The target was a bacterial YCII-related domain-containing protein.

Target sequence: MRYMFLIYDDENEWEATPDADKAAVFGEHMAYSEALKKAGAYVAGAPLGHSRAGRRIIGERIDNGPFADSKEQLGGFYMIEADNLDDALEWAARCPAASYGKVEVRPVWNIEE

Starting minibinder sequence: SNAEAVRRGLEAFEATLAAGGTPEEATQAMLKILLEAYKKAHGVEDLHVDVDNFDDNEEDFKTIMPIAFEIVFLPN

Computed backbone of the complex, before any changes:
């Protein structure tokens, strides 16, 4: 079964983070993604740009920025393969983002189950 | 290849931690490996990035992080 790890950050706090600390966070994520790959659990992952770089499509209109009016915005994701939610939660607890941000675990909808 | 660069970079990361280095030092060791692989692959051997002092040079951070992201997270 597949699970999305949706990583939310306070973008003001992230922008205020020194570049050396930002690089260390990415290094931890690089090591984490390799651990997922070695276990056969990695499907996909990426950091996302700032929410102001996003666009919203609403019918024929294109608006700037995110739908959510929040300090915390989606800043990255993983998609992983796990046998069940408990195994996915064990991986999520090991995610570097769990210590400084917020990680939402959402099962990918499996229509045929 | 990007997979080889990642493997070498993570080896340097783990070796740095095993030697008592900080996560920051381990990340710097990995980024040096990834940067050198990128330079060779793209023929930009004269590209200079100081991964040891991002706080004094914001341009170096902005240069290396997209490169590292491409190598680690994007498939080739």

Every structure here was modeled, and every binding outcome is a prediction drawn from those models rather than a measurement.

## Design 1: V72M

In the presence of V72M, in the binder's third helix, predicted binding to the target appeared essentially unaffected. The binder could not be placed reliably on the target with either valine or the longer, more flexible methionine, so there were no contacts to compare. A tie under those conditions said little about what position 72 preferred. The starting sequence remained the working design, the best so far and the base for the next edit.

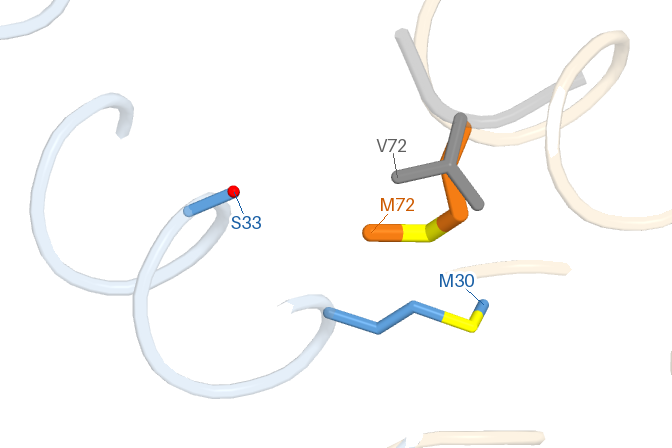
V72M near target M30 and S33, with the old side chain in gray, the new one in orange and the target's residues in blue. Only one of the repeated predictions is pictured each time, with dashes for its possible hydrogen bonds; the text counts only contacts that most of the models share.

## Design 2: F13Y

It seemed that F13Y, in the first helix, left predicted affinity for the target higher. With phenylalanine, the binder had lacked a well-defined position. With tyrosine it settled into one, and binder Y13 rested against G27 and A31 on a target helix.

Glycine and alanine leave a shallow patch on a helix where an aromatic ring can lie. Tyrosine keeps that ring and adds a hydroxyl, which may have suited a partly exposed site, although no hydrogen bond to the target appeared to explain the gain. F13Y was carried forward.

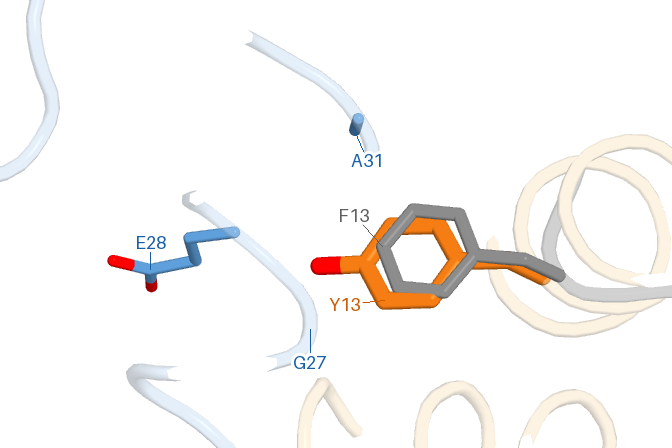
F13Y beside target G27, E28 and A31.

## Design 3: F61Y

Against the working design, F61Y likely tied on predicted binding. Binder F61, in the third helix, lay against target D19, K22 and A23, and tyrosine met the same residues. The shared ring probably did the work, covering the alanine and the carbon portions of its charged neighbors, while the hydroxyl added no evident benefit. The working design kept F61.

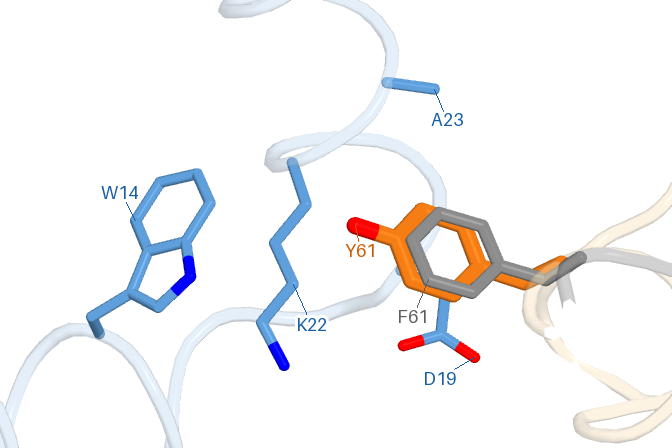
F61Y with target W14, D19, K22 and A23.

## Design 4: L10R

With L10R in the first helix, modeled binding to the target appeared diminished. Binder L10 had nestled against target A31 and E34, and with arginine in its place the complex no longer had a dependable arrangement.

A positive charge near a glutamate can look attractive on paper. Here, though, leucine was probably supplying a compact nonpolar surface for the alanine and the glutamate's carbon stem, something a long, charged side chain would replace poorly. L10 stayed.

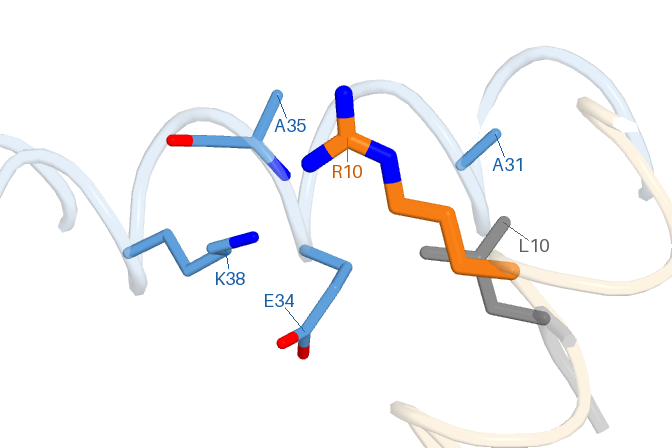
L10R alongside target A31, E34, A35 and K38.

## Design 5: E24K

The models suggested that E24K, in the second helix, left affinity for the target higher. Binder E24 had sat close to target D21, putting like charges side by side. Lysine formed a salt bridge with that aspartate and also packed against target A20 and D21.

The likely explanation was that a repulsion had become an attraction, with the lysine's carbon chain contributing some packing too. E24K joined F13Y in the working design.

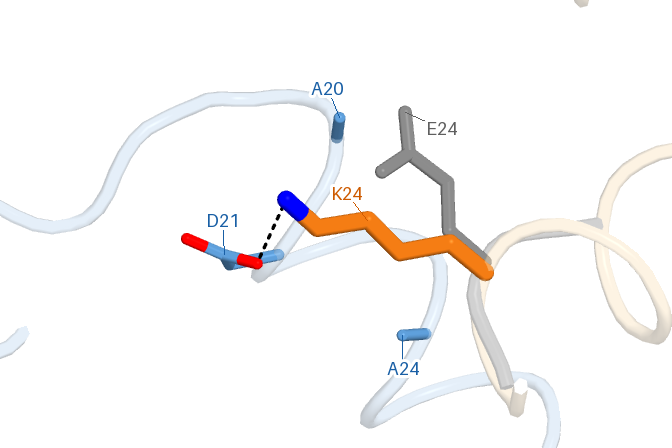
E24K near target A20, D21 and A24.

## Design 6: M65L

Compared with the working design, M65L likely lost on predicted binding. Binder M65, in the third helix, had been in contact with target A23 and F26, whereas the leucine variant could not be positioned with confidence.

Both side chains are hydrophobic and similar in volume, but methionine is unbranched and reaches farther. Its shape may have let it fit beside the target's phenylalanine in a way that leucine could not. M65 was retained.

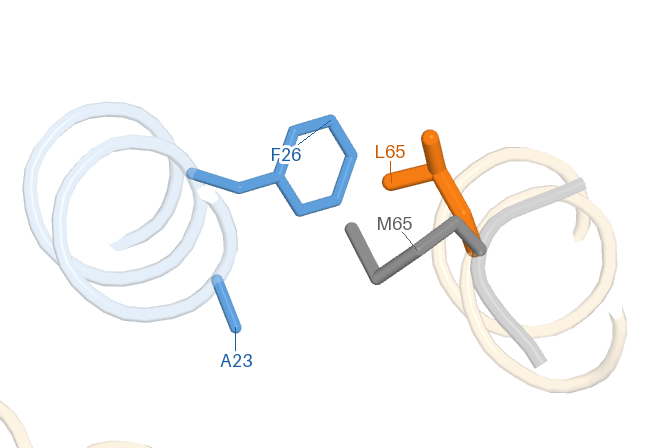
M65L next to target A23 and F26.

## Design 7: M30A

In the presence of M30A, in the binder's second helix, predicted binding appeared greatly enhanced. The binder's methionine had pressed against target F26, G27 and M30. Alanine touched only the target's M30, but new contacts formed elsewhere: binder Y13 reached target M30, binder L34 met target F26, and binder F73 met target Y78.

This pattern suggested that the methionine had been propping the two surfaces apart, and that trimming it let other residues close in. A side chain can touch plenty of the target and still be in the way. M30A was carried forward.

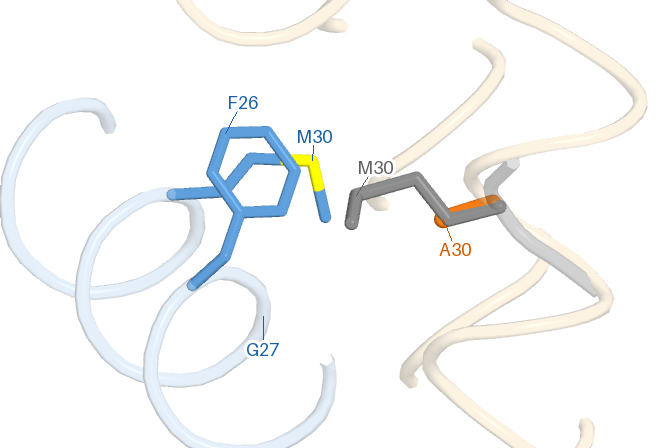
The binder's M30A edit opposite target F26, G27 and M30.

## Design 8: F61Y

Tried again on the updated working design, F61Y seemed to leave predicted affinity about where it was. Either ring at this third-helix position sat against target D19, K22 and A23, just as before. The intervening edits had apparently given the hydroxyl nothing new to do, and F61 remained.

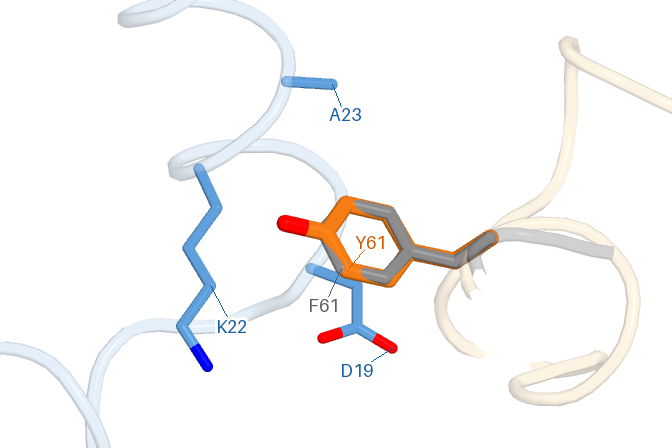
F61Y beside target D19, K22 and A23.

## Design 9: F54W

Against the working design, F54W likely lost by a wide margin on predicted binding. Binder F54, in the loop ahead of the third helix, had covered target D19, A20 and A23. Tryptophan kept only the contact with A23.

The losses spread beyond the edit. Binder D55 gave up its hydrogen bond to the backbone of target D19, binder F61 parted from target A23, and binder F73 parted from target Y78. The larger ring system probably could not fit without displacing the loop and shifting the binder. The edit was dropped.

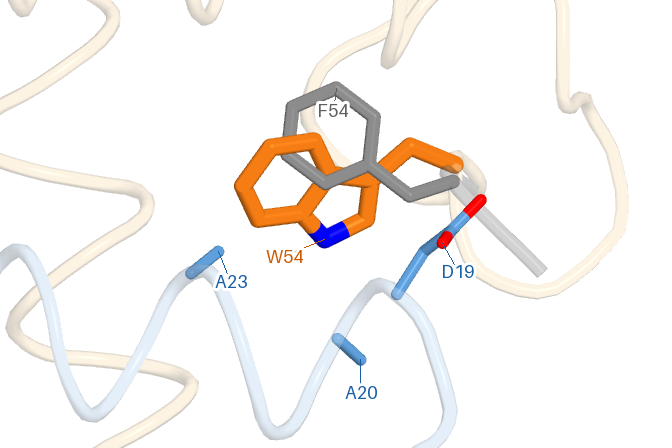
F54W with target D19, A20 and A23.

## Design 10: V6H

With V6H in the first helix, computed binding to the target appeared largely unaffected. Binder V6 had leaned on target E34. Histidine packed against target S33, E34 and K37, and made hydrogen bonds to S33, K37 and the backbone of target M30. Meanwhile, binder M65 lost touch with target A23.

The richer set of contacts brought no clear advantage. One possible reason is that polar groups must give up bonds to water before bonding to each other, and the lost packing may also have offset any gain. The working design kept V6.

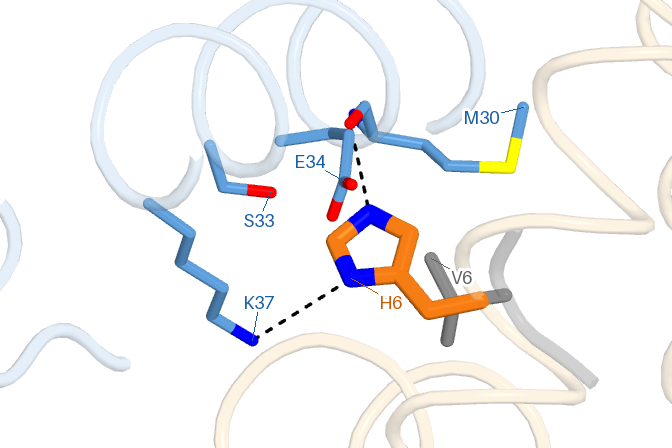
V6H among target M30, S33, E34 and K37.

## Design 11: F54D

It seemed that the loop edit F54D left predicted affinity much lower. Where phenylalanine had rested on target D19, A20 and A23, aspartate made no lasting contact. Binder D55 also lost its hydrogen bonds to the backbone of target D19 and A20, and binder E58 ended up near the like charge of target D19.

Removing a hydrophobic side chain while adding negative charge to a loop facing an aspartate probably pushed this region out of place. The edit was not kept.

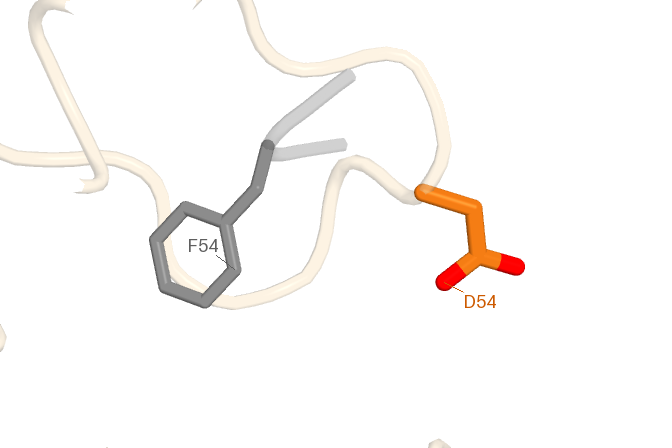
F54D, with the old binder overlaid on the new pose and no target residue close enough to draw.

## Design 12: F61S

Set against the working design, F61S likely lost heavily on modeled binding. The third-helix phenylalanine had spanned target D19, K22 and A23. Serine reached only D19, touching it and forming a hydrogen bond.

That bond evidently did not make up for the missing ring. Together with the tyrosine ties, the result suggested that position 61 could accept a hydroxyl as long as it kept a broad packing surface. F61 stayed.

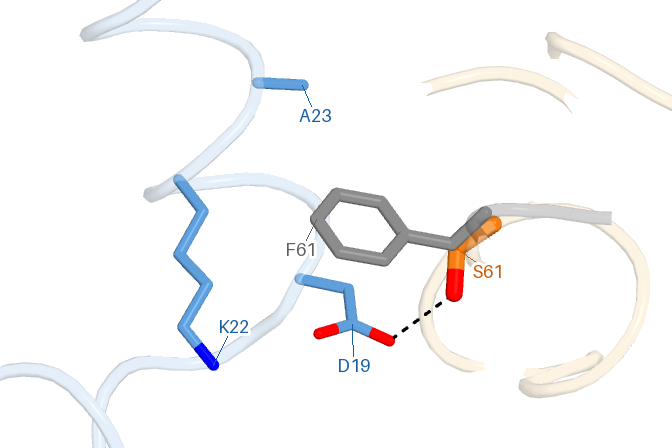
F61S near target D19, K22 and A23.

## Design 13: D55I

In the presence of D55I, in the binder's loop, predicted binding appeared sharply diminished. Aspartate had hydrogen-bonded to the backbone of target D19 and A20, whereas isoleucine packed against target A20 and A23. Binder T27 gained a hydrogen bond to the backbone of target A23, but binder F54 lost its hold on target D19, A20 and A23.

Backbone NH groups are often exposed at the start of a helix, where target D19 and A20 sat, and aspartate is well suited to capping them. Isoleucine's side chain cannot do that, and it may also have crowded out its neighbor F54. D55 was retained.

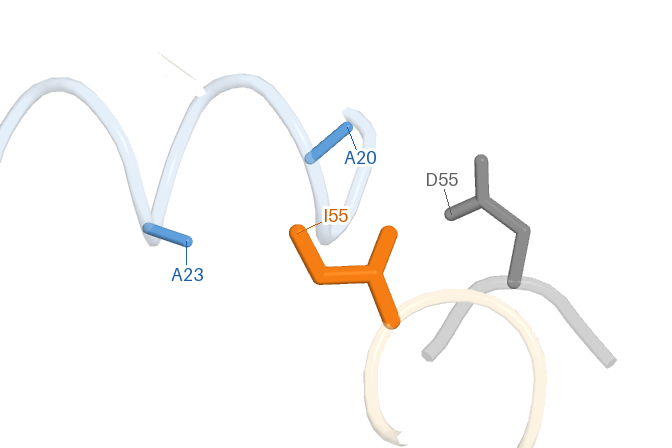
D55I beside target A20 and A23, with the old binder overlaid on the new pose.

## Design 14: T27W, D55Y and V72W

Together, T27W, D55Y and V72W seemed to leave expected affinity far lower. In the working design, binder T27 in the second helix had touched target A23, A24 and G27, while binder D55 bonded to the backbone of target D19 and A20. Binder V72 in the third helix had packed against target F26 and M30, with its backbone hydrogen-bonded to target K37.

After the edits, no reliable binding arrangement remained. Large aromatic side chains may have overfilled close-fitting sites, and the aspartate cap was gone, but the blame could not be assigned to any one edit. None was carried forward.

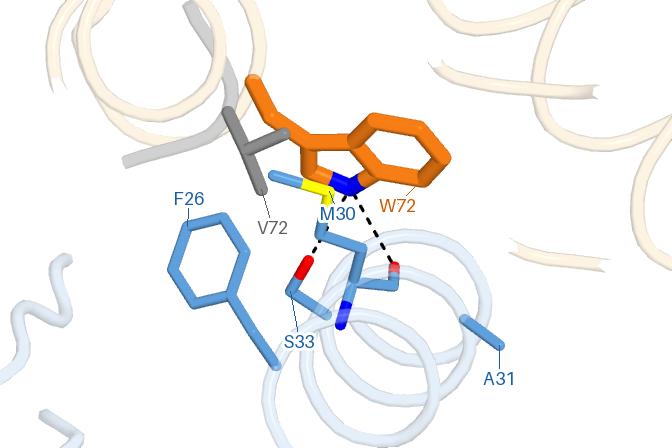
V72W with target F26, M30, A31 and S33.

## Design 15: G9Y, D55T and V72I

Against the working design, the combination of G9Y, D55T and V72I likely lost badly on predicted binding. Binder G9, in the first helix, had only grazed target M30. Binder D55 had held the backbone of target D19 and A20, and binder V72 had engaged target F26, M30 and K37. The edited binder had no trustworthy placement from which to read new contacts.

Tyrosine may have needed room that glycine did not, and threonine may have been a poor substitute for the charged aspartate. Even isoleucine's small increase in size could have mattered. The effects could not be separated, and the working design was unchanged.

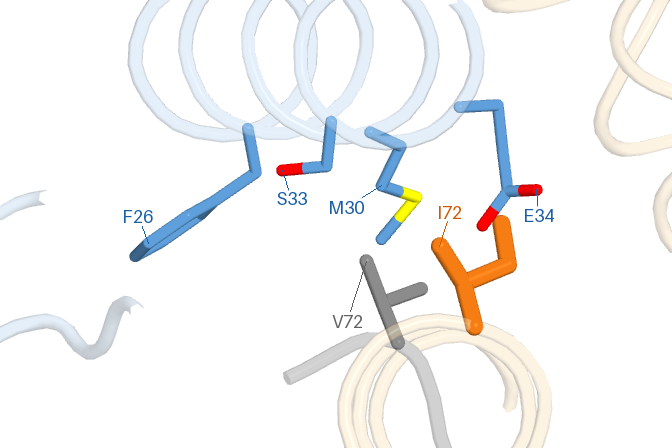
V72I with target F26, M30, S33 and E34.

## Design 16: V6A, R7E and F54L

With V6A and R7E in the first helix and F54L in the loop, predicted binding appeared enhanced. Binder V6 had packed against target E34, which alanine only brushed. Binder R7 had made no consistent contact, and glutamate just reached that same target residue. Leucine at binder position 54 lightly touched target D19 and A23, replacing phenylalanine's fuller contact with D19, A20 and A23. Elsewhere, binder D55 gained packing against target A20, while binder F61 lost it against target A23.

These mostly lighter contacts did not readily explain the improvement. A smaller hydrophobic residue may have let the loop settle more comfortably, but no edit was tested alone, so the credit belonged to the set. All three were carried forward.

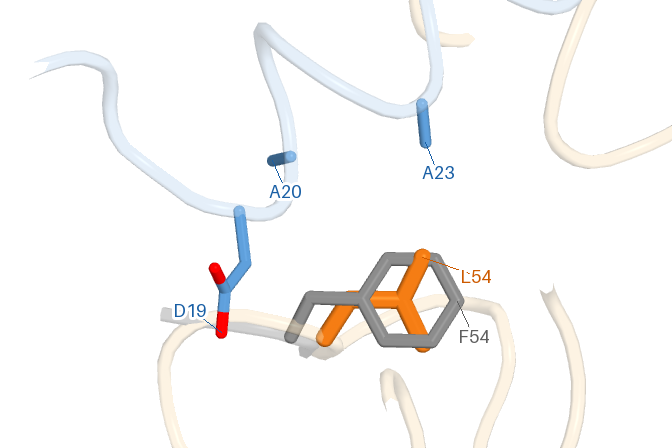
F54L near target D19, A20 and A23.

## The final design

Design 16 was the best overall, carrying V6A, R7E, F13Y, E24K, M30A and F54L. Its predicted binding was far better than that of the starting sequence, and its interface was modeled with confidence.

Final sequence: SNAEAAERGLEAYEATLAAGGTPKEATQAALKILLEAYKKAHGVEDLHVDVDNLDDNEEDFKTIMPIAFEIVFLPN

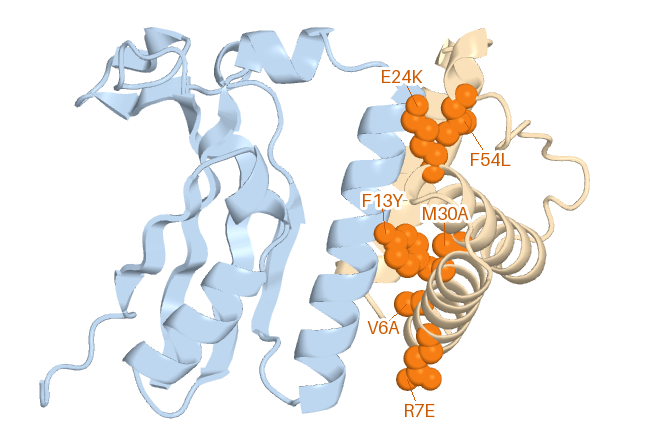
The whole final complex, with the target in pale blue, the binder in pale orange and the side chains that differ from the start as orange spheres.

## What this target wants from a binder

The predictions favored a hydrophobic surface around target F26, supplied by binder L31, L34, M65, A68, F69, V72 and F73. At position 65, flexible methionine was preferred to leucine. Binder F69 and F73 extended this surface to the target's strands, both meeting P47 and F73 also reaching G45 and Y78. The backbones of binder V72 and F73 added hydrogen bonds to target K37 and Y42, respectively.

Along the target helix, the models favored leucine over arginine at binder position 10, tyrosine over phenylalanine at 13, and a small alanine over methionine at 30, with binder T27 resting on target A23 and A24. Near the start of that helix, they favored a lysine at binder position 24 to pair with target D21, an aspartate at 55 to bond with the target backbone, and an aromatic ring at 61. Binder position 54 did best with a moderately sized hydrophobic residue, either phenylalanine or, alongside V6A and R7E, leucine.

The predictions argued against negative charge at binder positions 24 and 54, excess bulk at 30 and 54, and giving up either the aspartate at 55 or the ring at 61. Overall, they favored side chains that let the rest of the interface fit, even when another choice made more contacts of its own.